The target is 2-amino-4-hydroxy-6-hydroxymethyldihydropteridine diphosphokinase from a Solirubrobacterales bacterium: MSSERQVYLGLGSNIGDRYGHLADAIDRLAEKGLVIEAVSSAWETEPVGEILDQPDFLNAAIRVRSDLDPEPLLDLLKSVEADLGRETGRPRHSPRVIDVDLLLMGGLVYESDRLRLPHRETTSRRFVLAPLLELDPDLALPDGTKLADAMAELEADPGGAGAGQQIRRAGPVKRDATDSGDATGSR

The starting binder is a nanobody, numbered sequentially along its chain: QVQLQESGGGLVQAGESLRLSCAASGGTLSRYDMGWFRQAPGKEREFVASIFRSGGSTYAMDFVKGRFTISRDNSKNTLYLQMNSLKPEDTAVYYCAATSYYPIRDNPESYDYWGQGTQVTVSS

The site spans a target helix carrying Ala23, Ile26 and Asp27, a strand from Val35 to Val39, nearby Arg63, and a loop from Pro172 to Arg175. The nanobody meets it with CDR2 and CDR3. All structures and binding changes here are computed, not measured.

Would you expect Y102K, in CDR3, to push affinity up or down? Far down, the prediction says. The binder's Tyr102 nestles among the target's Ala23, Ile26, Val39, Val173 and Lys174, hydrogen-bonding to Asp27 and the Val173 backbone. With lysine, no reliable binding arrangement emerges. It could in principle pair with Asp27, but a flexible, charged chain probably cannot replace a broad ring.

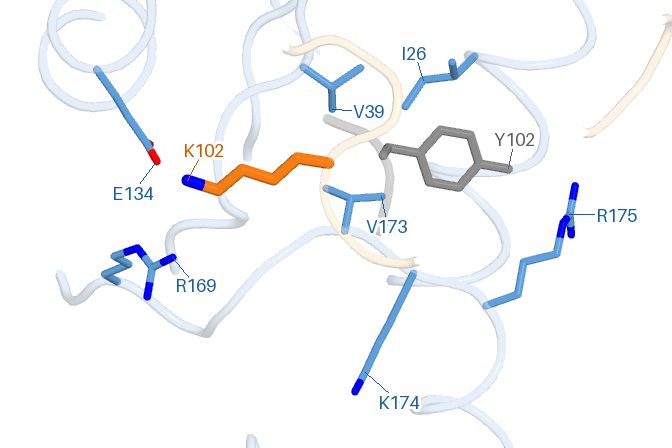
Y102K is overlaid on the earlier pose near Ile26, Val39 and Val173, with the old side chain gray, the new one orange and target residues blue. Throughout, dashed lines are the polar contacts of just the one model drawn; a bond that most other predictions lack is treated as absent in the text.

How does Y59R+I104R stack up against the running best, still the starting design? Far behind in predicted binding. Tyr59 in CDR2 rests against the target's Glu37, and Ile104 in CDR3 against Ala38 and Leu135. The variant cannot be placed with confidence. Putting a charge on that nonpolar patch may be costly, though either swap could be responsible.

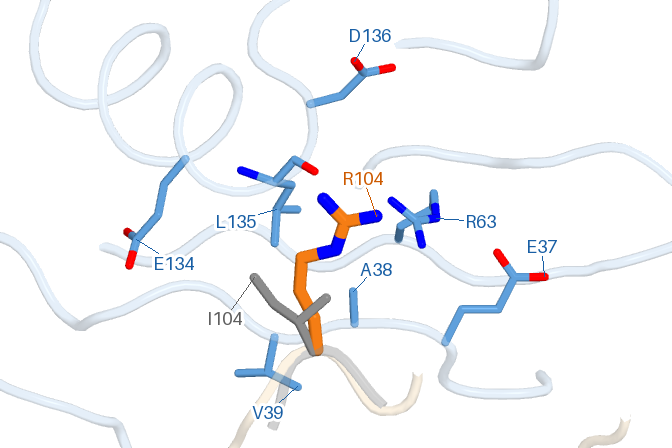
I104R is overlaid on the earlier pose near the target's Ala38, Glu134 and Leu135.

Does P103V+R105F, in CDR3, damage binding? It doesn't; predicted binding improves, and both swaps carry forward. Val103 and Phe105 keep their predecessors' backbone hydrogen bonds to the target's Val39 and Glu37, though the arginine's bond to Ile36 and its packing on Glu37 go. Elsewhere, the binder's Asp33 gains a salt bridge to Arg175, Tyr59 reaches Val35, and Tyr102 bonds to the Ala23 backbone. The pair may help by subtly reseating the nanobody.

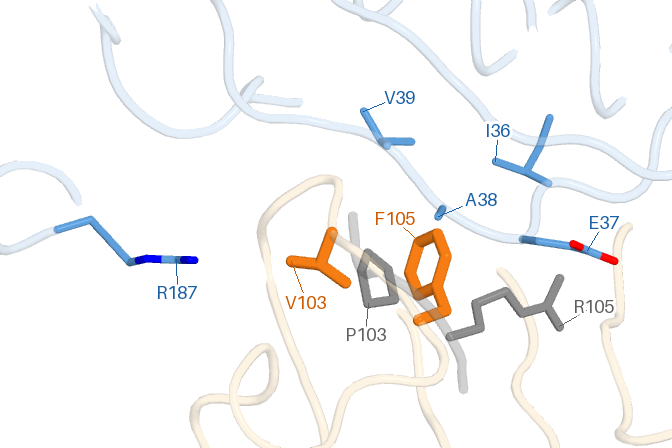
P103V+R105F is shown beside target residues Ile36 to Val39.

Which way does S57A+Y59R, in CDR2, move affinity? Sharply down, as modelled. Ser57 only grazes the target around Val35, while Tyr59 leans on Val35 and Glu37. The variant has no convincing pose. Both designs containing Y59R fare badly, suggesting that the ring matters, although neither tests it alone.

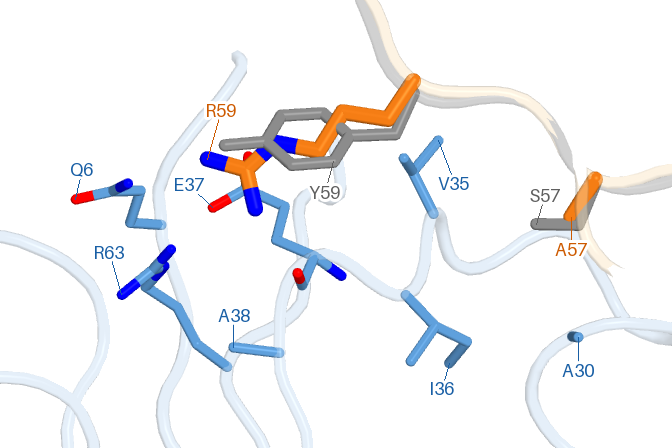
S57A+Y59R is overlaid on the earlier pose near the target's Val35 and Glu37.

How does Y102Q compare with the running best? Its computed binding falls far behind. Tyr102 now hydrogen-bonds to the target's Arg175 as well as Asp27, and glutamine leaves the complex without a dependable structure. Glutamine can form hydrogen bonds too, so the missing ingredient is probably the ring's shape and packing.

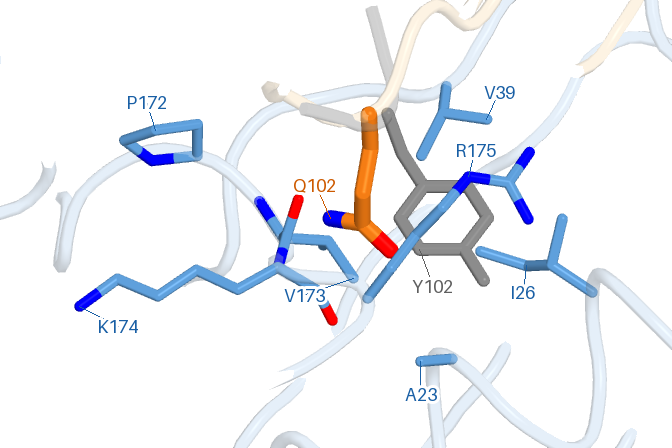
Y102Q is overlaid on the earlier pose near the target's Ile26, Val173 and Arg175.

Does F52S+Y102W hurt binding? It does; predicted binding suffers badly. Phe52 in CDR2 covers the target's Ile26, Ala30 and Ile36, a greasy surface that serine is ill suited to. Tryptophan, meanwhile, may be too bulky for Tyr102's niche. The new pose is too uncertain to tell these explanations apart.

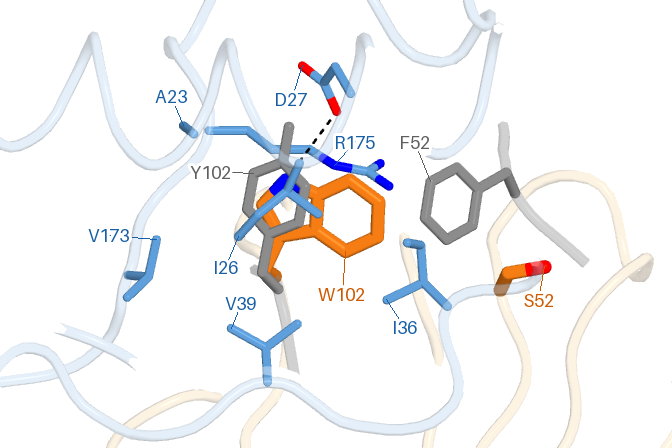
F52S+Y102W is shown with the target's Ile26, Asp27 and Ile36.

What is your guess for Y102F+F105V, up or down? Predicted affinity goes far down, and the placement becomes unreliable. Phenylalanine at 102 keeps the ring but lacks the hydroxyl that can bond to the target's Asp27. Valine shrinks residue 105, whose backbone pairs with Glu37. The lost hydroxyl is a plausible cause, but it is not tested separately.

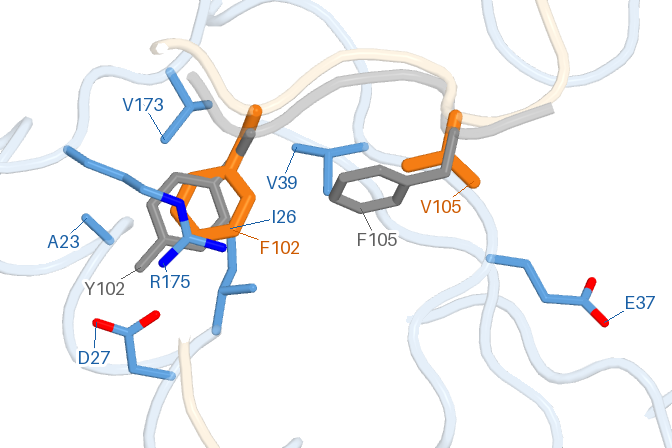
Y102F+F105V is shown with the target's Asp27, Glu37 and Arg175.

Where does S54K+D106E stand against the running best? Ahead in predicted binding, so both swaps stay. Ser54 in CDR2 has no lasting contact, whereas Lys54 lies against the target's Asp27, a sensible neighbor for a positive charge. Glu106 in CDR3 keeps aspartate's salt bridge to Arg63, with a longer reach. The binder's Ser57, Ile104 and Phe105 gain packing against Val35, Glu134 and Ile36, respectively.

The target's Arg175 loses its salt bridge with the binder's Asp33, but also its close encounter with the like-charged Arg53. Better packing and less repulsion may together explain the gain.

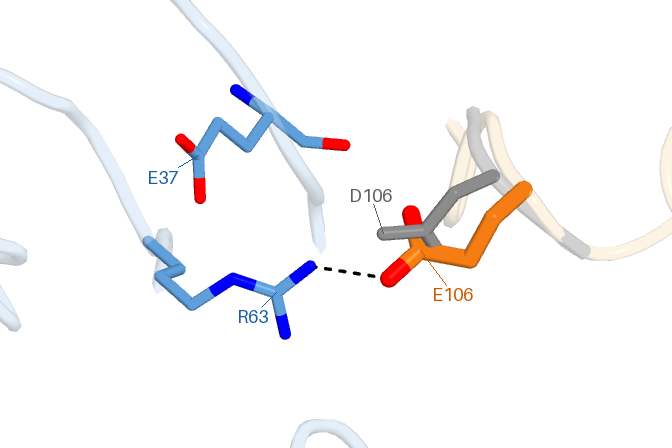
D106E is shown with the target's Glu37 and Arg63.

Is E109W+D112E harmful to binding? No, predicted binding is about stable, and the running best stays as it is. Neither glutamate nor tryptophan at 109 holds on to the target, and the swap at 112 loses only a glancing touch with Arg187. These CDR3 side chains seem to contribute little in this design.

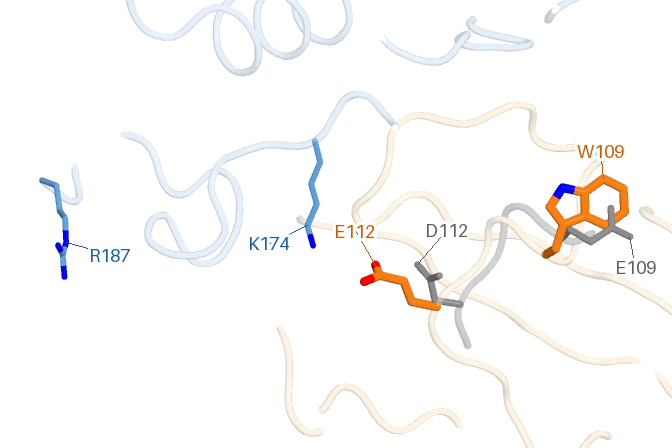
E109W+D112E is shown with the target's Lys174 and Arg187.

Does K54Y+V103L raise affinity or lower it? It lowers the predicted affinity greatly, leaving no trustworthy pose. Tyrosine removes the positive charge beside the target's Asp27, while leucine adds bulk where the binder's backbone pairs with Val39. Either could upset the fit.

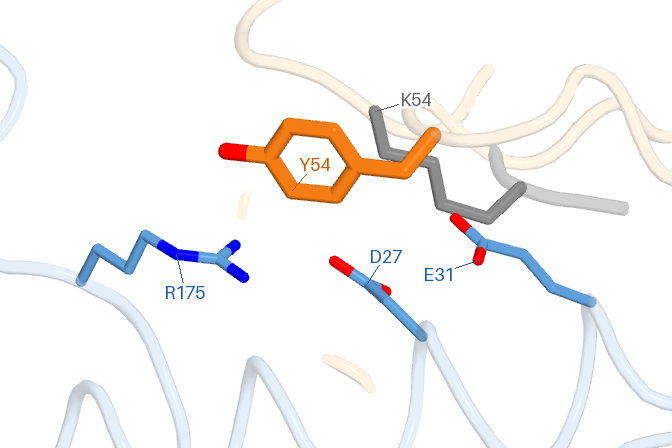
K54Y is shown with the target's Asp27, Glu31 and Arg175.

How does R31K+E106L measure up to the running best? Far behind, by the computed binding. Arg31 in CDR1 forms a salt bridge with Asp179 in the target's tail, as Glu106 does with Arg63. Neither replacement keeps a steady contact, even though lysine preserves the charge, and Tyr102 slips away from Lys174. The lost charge pairs are the likely cost.

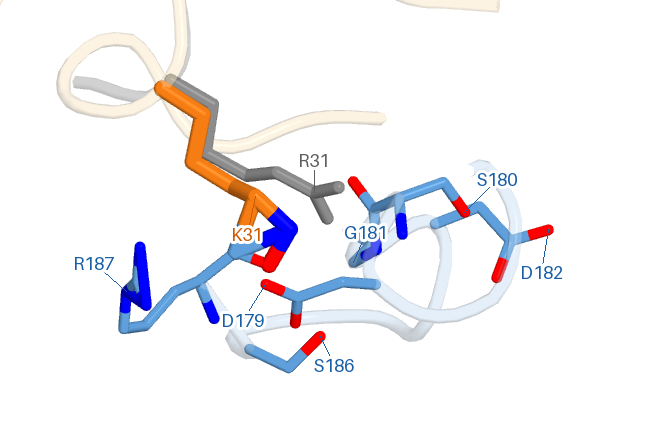
R31K is shown near the target's Asp179, Asp182 and Arg187.

Does K54D+Y102T weaken binding? It does, severely, in the prediction, and no clear bound arrangement remains. Aspartate would put a negative charge next to the target's Asp27, and threonine is probably too short to span helix and loop as Tyr102 does.

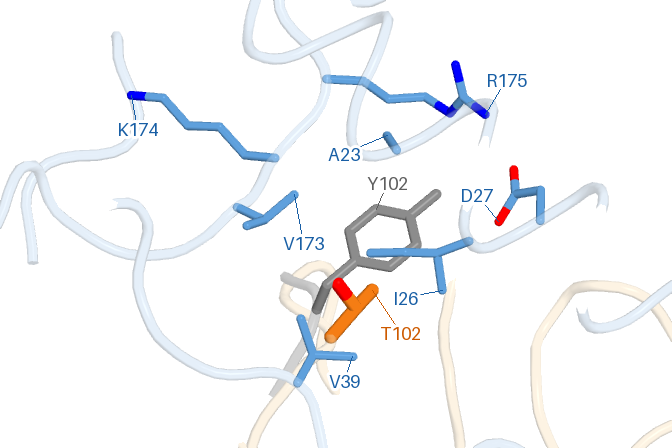
Y102T is overlaid on the earlier pose near the target's Ile26, Asp27 and Val173.

Would R31F+F105W send affinity up or down? Far down, as computed. Phe31 cannot keep the salt bridge to the target's Asp179, and Trp105 merely brushes Ile36 and Glu37, where phenylalanine sits snugly. The binder's Tyr102 also loses its hydrogen bond to Arg175. Both the missing charge and the larger ring may contribute.

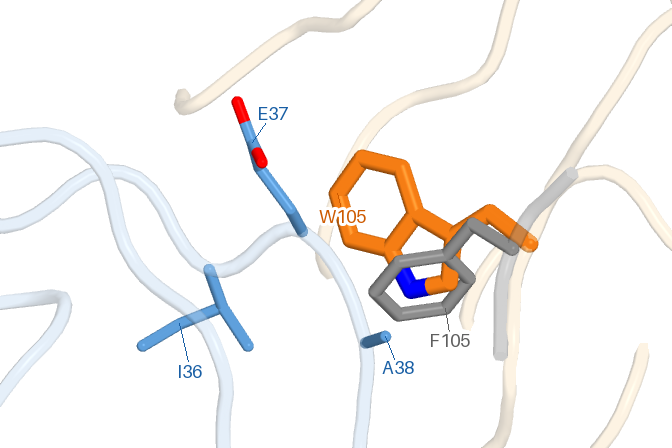
F105W is shown beside the target's Ile36, Glu37 and Ala38.

How does Y101G+V103P fare against the running best? Roughly level in predicted binding, so it is not carried forward. Tyr101 in CDR3 lies against the target's Pro172, Lys174 and Arg187, whereas glycine only skims Val173. Proline, the original residue at 103, keeps the backbone bond to Val39. The contacts don't explain why losing a whole ring costs so little.

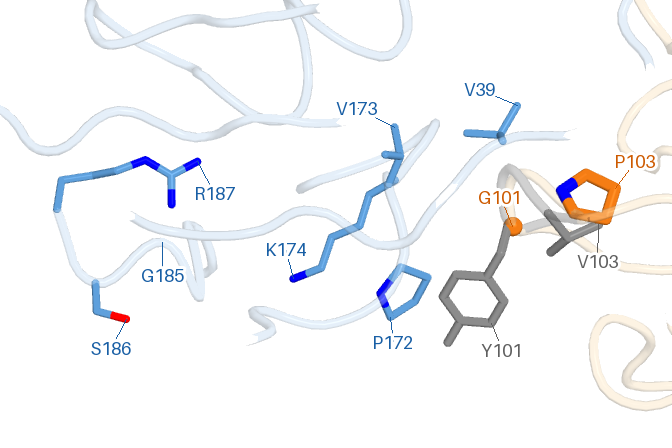
Y101G+V103P is shown with the target's Val39, Pro172 and Lys174.

Does F105H damage binding? It doesn't; predicted binding improves, and the swap is kept. Histidine preserves phenylalanine's packing against the target's Ile36 and Glu37 and adds hydrogen bonds to their backbones. A compact ring with polar nitrogens seems well matched to this strand, combining packing with the sort of bonding the original arginine offers.

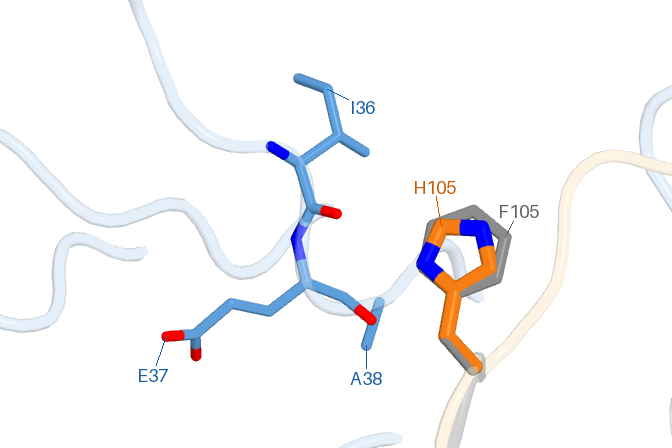
F105H is shown beside the target's Ile36, Glu37 and Ala38.

That makes S54K+P103V+R105H+D106E the best design overall, with a confidently modelled interface and far better predicted binding than the start: QVQLQESGGGLVQAGESLRLSCAASGGTLSRYDMGWFRQAPGKEREFVASIFRKGGSTYAMDFVKGRFTISRDNSKNTLYLQMNSLKPEDTAVYYCAATSYYVIHENPESYDYWGQGTQVTVSS

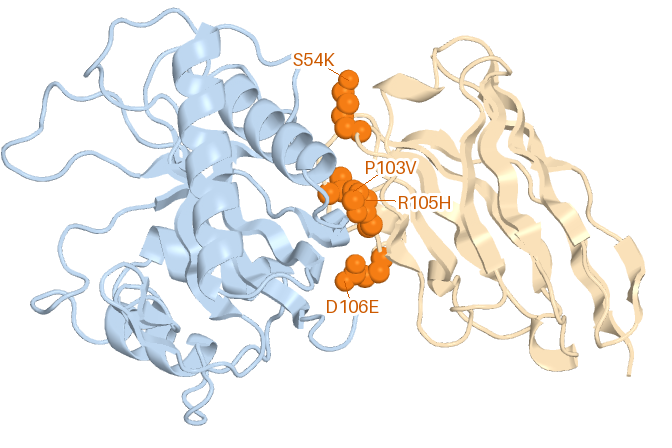
The final complex shows the target in pale blue and the binder in pale orange, with side chains that differ from the start as orange spheres.

The predictions favor, above all, a tyrosine at binder position 102, its ring between the target's helix and loop and its hydroxyl within reach of Asp27. Every design replacing it fares far worse, though only lysine and glutamine are tried alone. They also favor backbone pairing of residues 103 to 105 with the target strand, using valine or proline at 103, nonpolar isoleucine at 104 and histidine at 105.

Around that core, the evidence comes from paired swaps and is less certain. It favors aromatic rings at binder positions 52 and 59, lysine at 54 beside the target's Asp27, arginine at 31, and an acid at 106 facing Arg63. Positions 101, 109 and 112 appear more forgiving. The changes to avoid, on these predictions, are arginine at 59 or 104, tryptophan or valine at 105, and swaps that give up the charge pairing at 31, 54 or 106.